# Fitting an antibody to the basic helices of CutA

A surface crowded with arginine and lysine poses an awkward chemical problem. Their charged tips can pair with carboxylates but are already well solvated by water, while their long stems offer nonpolar surface. A binder must balance charge pairing against packing. Such a site lay on the helices of the target here, the bacterial divalent-cation tolerance protein CutA.

Target sequence: MKRQGSGGTRTGQRRRAIVVLVTAASERQADRIGRALVKSELAACVNILPGARSIFRWEGKLSQEREVLLIVKSRADLFGRLAAEVKRLHSYQVPEVIAVPISHGTADYLAWIQKTTHK

Starting antibody Fv: VH: EVQLQESGPSLVKPSQTLSLTCSVTGDPEEAEELSWIRKFPGNKLEYMGYILHDGSTVYHPSLKSRISITRDTSKNQHYLQLSSVTTEDTATYYCANLRGDYWGEGTLVTVSA VL: DIVLTQSPATLSVTPGDSVSLSCRASQSVEVALHWYQQKSHESPRLLIKYADLRESGIPSRFSGSGSGTDFTLSINSVETEDFGMYFCQQSDKKPWTFGGGTKLEIK

All structures and changes in binding described here were predicted by computer, and none was measured experimentally. HC and LC mark the antibody's heavy and light chains, each numbered sequentially rather than by an antibody scheme; residues without a chain label belong to CutA. Each round mutated the running best and was compared with it.

## Acidic residues around the site

Round 1 combined HC E30Y, HC E33M and LC D52W. HC E30 had formed a salt bridge with K39, and LC D52 with R81, while HC E33 had only grazed R32 and L89. The calculation strongly disfavored the set. No reliable binding pose emerged, so there were no new contacts to read. Trading carboxylates for bulky neutral groups plausibly spoiled the charge match, though no single mutation could be blamed.

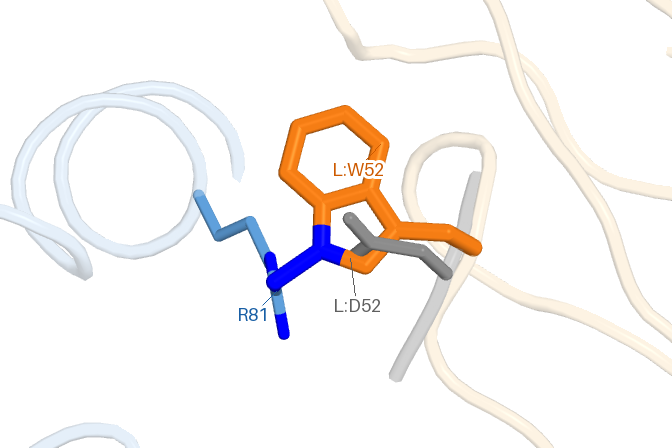
LC D52W beside R81, with the old side chain in gray, the new one in orange and the target in blue. Here and below, any dashes link polar atoms that lie close in one sampled model; a bond that most other predictions lack is treated as absent in the text.

Round 2 tested LC D92F, replacing an aspartate in CDR-L3 that paired with K87. The calculation was indifferent, and the starting design stayed. The phenylalanine found no lasting partner, which suggested that this salt bridge contributed little.

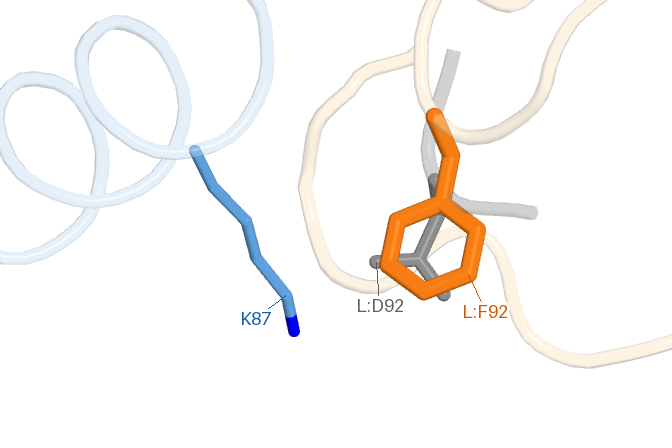
LC D92F beside K87.

Round 3 brought together HC E33D, LC A51I and LC S91T. The old residues had only brushed the target: HC E33 at R32 and L89, LC A51 at R81, and LC S91 at R88. This combination was favored and became the running best. HC D33 formed a salt bridge with R32, and LC Y50 gained a hydrogen bond to R88, while the new LC side chains stayed marginal. The shorter acid may have placed its charge better, but it was not tested alone.

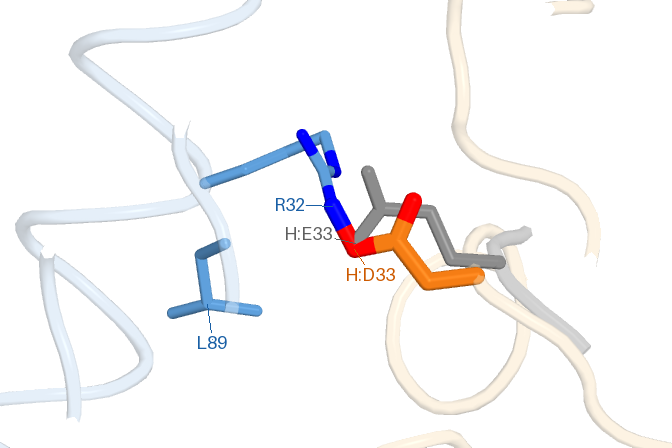
HC E33D with R32 and L89.

In round 4, HC E32D shortened the neighboring CDR-H1 acid, which at that point paired with R28. Predicted binding hardly moved, and the mutation was not kept. The aspartate packed and paired with R32 instead, apparently exchanging one arginine for another of similar value.

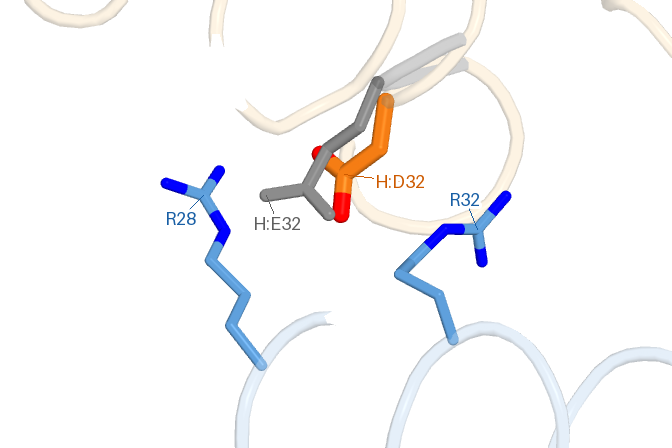
HC E32D with R28 and R32.

## The helix from R81 to L89

Round 5 paired HC H53T with LC Y50R. HC H53 had rested against R28, Q29 and R32. LC Y50, in CDR-L2, had lain across R81, A84 and E85, with hydrogen bonds to R81, E85 and R88. The pair was heavily disfavored, and the antibody could not be placed with confidence. An arginine between R81 and R88 would probably be repelled, although losing the histidine might also have mattered.

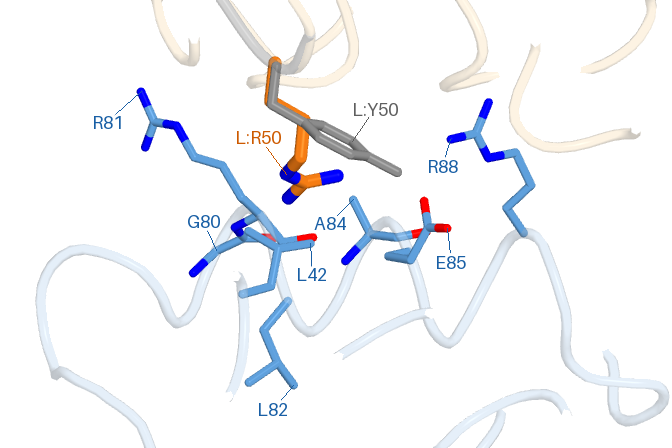
LC Y50R laid onto the earlier design's pose, among residues including R81, A84, E85 and R88.

Round 6 introduced LC T91Y at a CDR-L3 position that had scarcely reached R88. The calculation disfavored it by a wide margin. The tyrosine packed against R88, but LC Y50 lost its hydrogen bonds to R88 and the E85 backbone, and LC K49 came away from S40. The large ring seemed to make its contact by disturbing its neighbors.

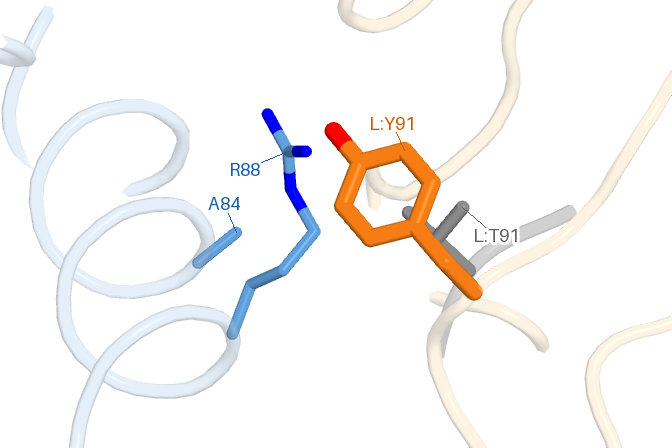
LC T91Y with A84 and R88.

With LC W96E, round 7 put an acid in place of a tryptophan that lay against R88. It was neither favored nor disfavored, so the tryptophan remained. The glutamate made a salt bridge with R88, while LC Y50 lost its hydrogen bond there. The new pairing may simply have offset what was given up.

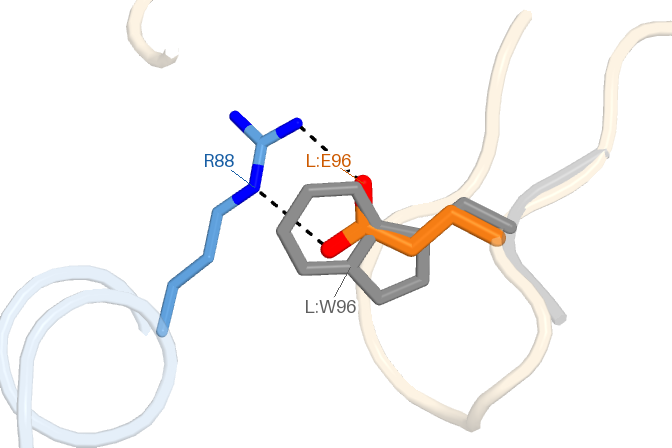
LC W96E beside R88.

Round 8 joined HC E32D to HC R99L. HC E32 had paired with R28, and HC R99 in CDR-H3 had hovered near A36, K39, E85 and R88. The calculation favored the pair, and both were carried forward. This time HC D32 kept the bridge to R28. HC L99 packed against E85 and L89, and HC L98 also reached L89. Because HC E32D alone had changed little in the same background, the leucine was the likelier cause: it removed a positive charge from basic surroundings and added nonpolar contact.

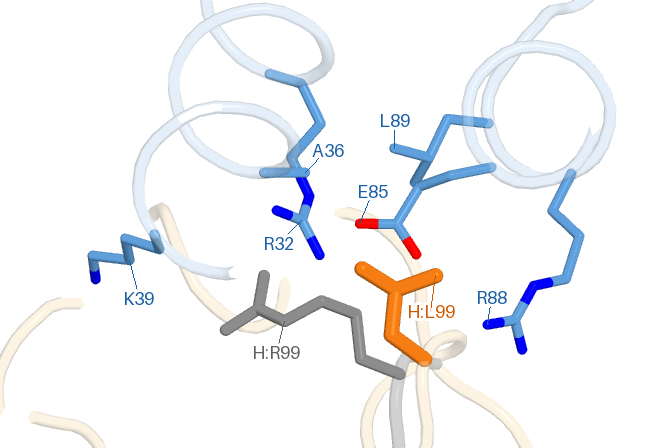
HC R99L among residues including K39, E85, R88 and L89.

Round 9 returned to the tryptophan against R88 with LC W96Y. The mutation was favored and entered the running best. Tyrosine preserved the packing on R88; elsewhere, HC E29 settled against R35, HC E30 against K39, and LC K49 hydrogen-bonded to S40. The local contact did not explain the gain, though a smaller ring might have let the whole Fv seat better.

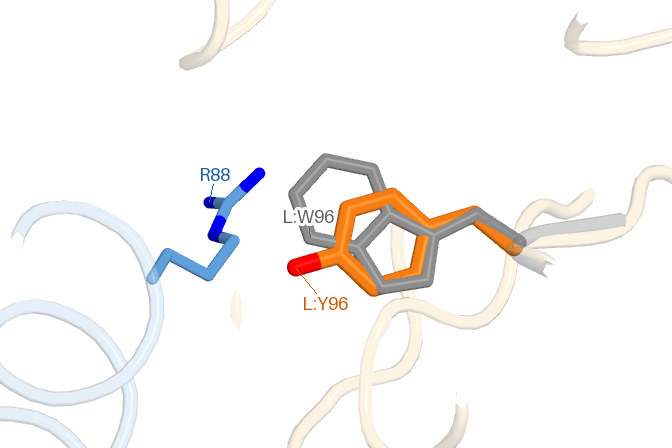
LC W96Y beside R88.

## CDR-H2 and the light-chain contacts

Round 10 tried HC H53D, where the histidine now touched Q29. The calculation showed no preference, and the histidine stayed. The aspartate lay against R28 and Q29 without forming a salt bridge, suggesting that an acid gained little just by being near an arginine.

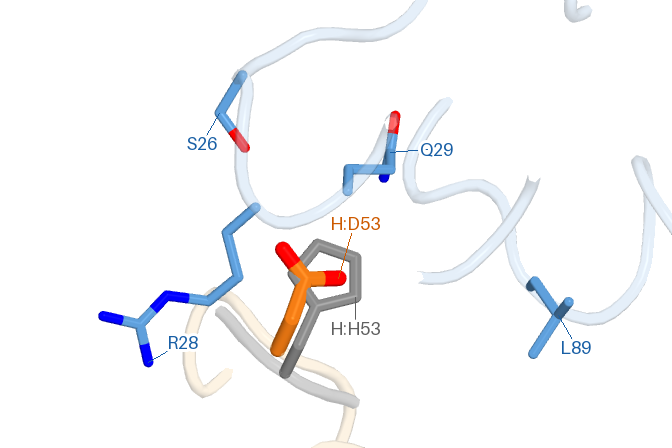
HC H53D with S26, R28, Q29 and L89.

Round 11 combined LC Y50H, LC D92F and LC Y96R. LC Y50 had held its network from R81 to R88, LC D92 had paired with K87, and LC Y96 had leaned on R88. The set was sharply disfavored. LC H50 kept much of the packing but lost the hydrogen bonds to R81 and R88, LC F92 had no stable contact, and LC R96 bonded to the R88 backbone. Since LC D92F had earlier been tolerated, suspicion fell on replacing one or both tyrosines.

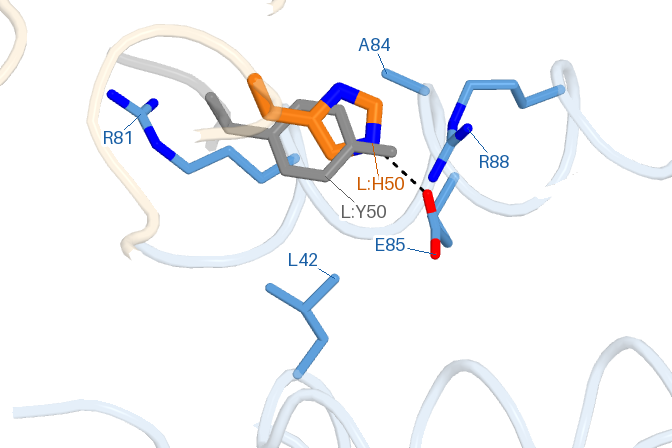
LC Y50H with L42, R81, A84, E85 and R88.

Round 12 made HC L52N, HC H53K, HC L98E and LC Y50F. HC L52 had touched S91, HC H53 had touched Q29, HC L98 had skimmed R88 and L89, and LC Y50 had hydrogen-bonded to R81, E85 and R88. The calculation disfavored the variant. HC N52 bonded to R32, HC K53 paired with D31 but sat near the like-charged R35, and HC E98 paired with R88. LC F50, lacking a hydroxyl, lost the bonds to E85 and R88. The pose also shifted, breaking the bridges from HC E30 to K39 and HC D32 to R28. The new polar contacts apparently did not repay these losses.

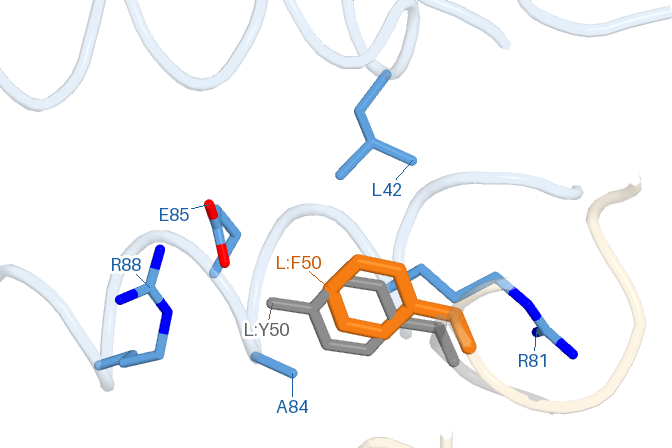
LC Y50F with L42, R81, A84, E85 and R88.

## CDR-H1 and the surrounding loops

Round 13 comprised HC E30Q, HC D32E, LC H34W and LC K49H. The acids had paired with K39 and R28 respectively, LC H34 had just reached R88, and the framework residue LC K49 had hydrogen-bonded to S40. Together the mutations were strongly disfavored. HC Q30 kept only a hydrogen bond to K39, HC E32 still paired with R28, LC W34 pressed against R88, and LC H49 nearly lost S40. Crowding at R88 may have recurred, as in round 6, but the weakened polar contacts were also candidates.

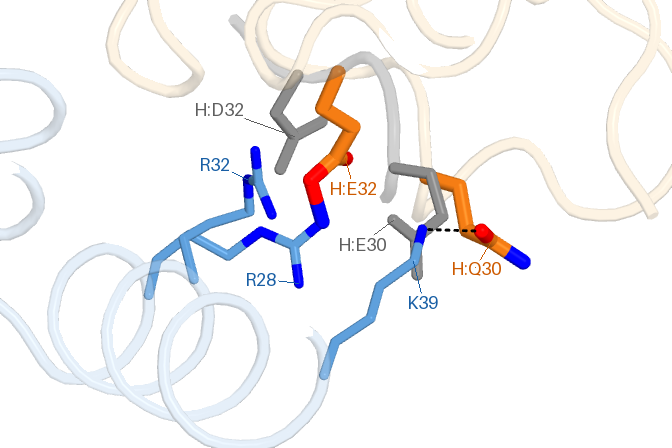
HC D32E and HC E30Q with R28, R32 and K39.

Round 14 applied HC D32S, LC I51L and LC R54K. Beforehand, HC D32 had bridged to R28, LC I51 had grazed R81, and the LC R54 backbone had bonded to H118. The result was essentially a tie, and none was kept. The LC contacts persisted, HC S32 hydrogen-bonded to R32, and HC E29 switched from R35 to R28, perhaps covering for the missing acid.

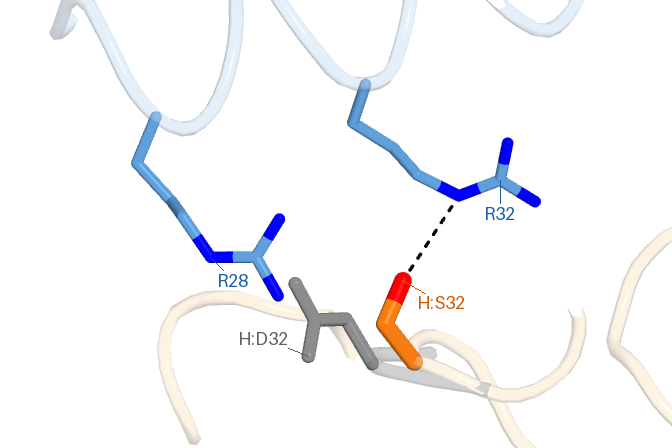
HC D32S with R28 and R32.

In round 15, HC L52M replaced the leucine resting on S91. The calculation registered no real difference, leaving the running best unchanged. Methionine packed against L89 instead, seemingly an even trade.

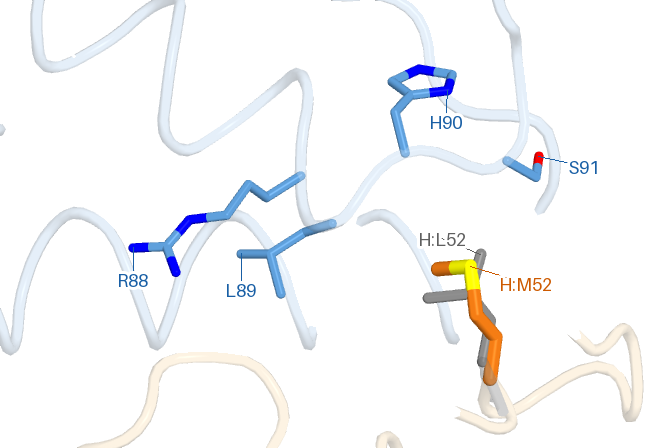
HC L52M with R88, L89, H90 and S91.

Round 16 combined HC E29I, HC L52M, HC D54N and HC L98I. HC E29 had paired with R35 but lay close to the acidic D31. HC L52 had rested on S91, HC D54 had brushed it, and HC L98 had lightly touched R88 and L89. The set was favored by the calculation and retained. HC I29 packed against R28, D31, R32 and R35, with a backbone hydrogen bond to R32. HC I98 packed against R88 and bonded to it through its backbone, HC M52 met L89, and HC N54 stayed marginal. Relief of repulsion and closer packing by the isoleucines offered a plausible explanation, though neither isoleucine was tested alone.

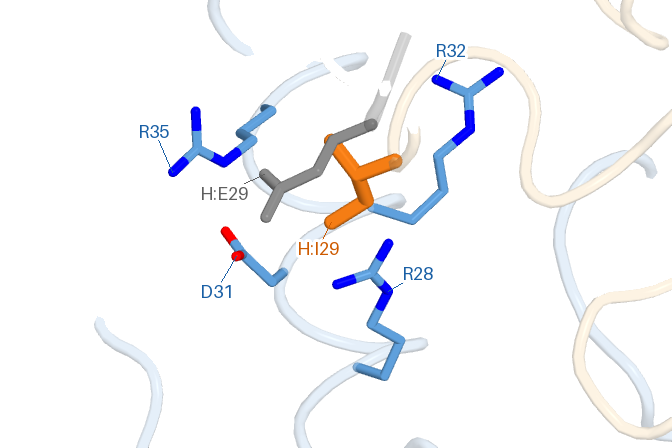
HC E29I with R28, D31, R32 and R35.

## The whole interface

The round 16 design was the best overall, strongly favored over the start and with a confidently predicted interface. It carried HC E29I, HC E32D, HC E33D, HC L52M, HC D54N, HC L98I, HC R99L, LC A51I, LC S91T and LC W96Y.

Final sequence: VH: EVQLQESGPSLVKPSQTLSLTCSVTGDPIEADDLSWIRKFPGNKLEYMGYIMHNGSTVYHPSLKSRISITRDTSKNQHYLQLSSVTTEDTATYYCANILGDYWGEGTLVTVSA VL: DIVLTQSPATLSVTPGDSVSLSCRASQSVEVALHWYQQKSHESPRLLIKYIDLRESGIPSRFSGSGSGTDFTLSINSVETEDFGMYFCQQTDKKPYTFGGGTKLEIK

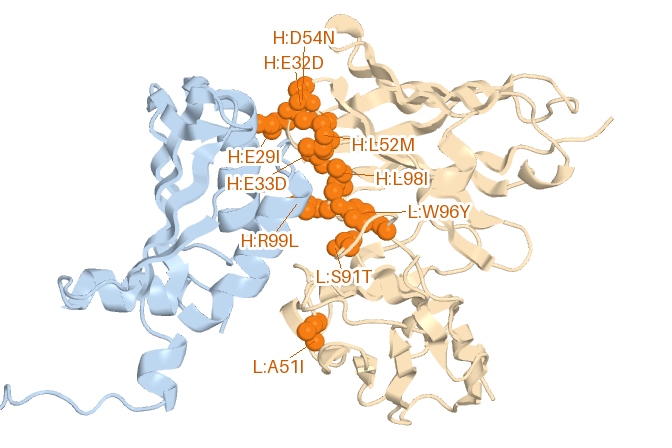
The final complex, with CutA in pale blue, the antibody in pale orange and side chains that differ from the start as orange spheres.

Along the helix from R28 to K39, the predictions favored a mix of acids and packing: HC E30, HC D32 and HC D33 facing K39, R28 and R32, with the nonpolar HC I29 beside D31. Along the helix from R81 to L89, they favored aliphatic side chains at HC 98 and HC 99, tyrosine at LC 96, and designs that kept LC D52 paired with R81 and LC Y50 both packing and hydrogen-bonding. Every variant lacking LC Y50 was disfavored, although each carried other mutations too.

Not every salt bridge counted, as the acids at HC 32 and LC 92 could be replaced with little predicted effect. The changes to avoid were a bulky ring at LC 91 and, on the less certain evidence of combined mutations, bulk at LC 34, new positive charge near R88, and the loss of several acids at once.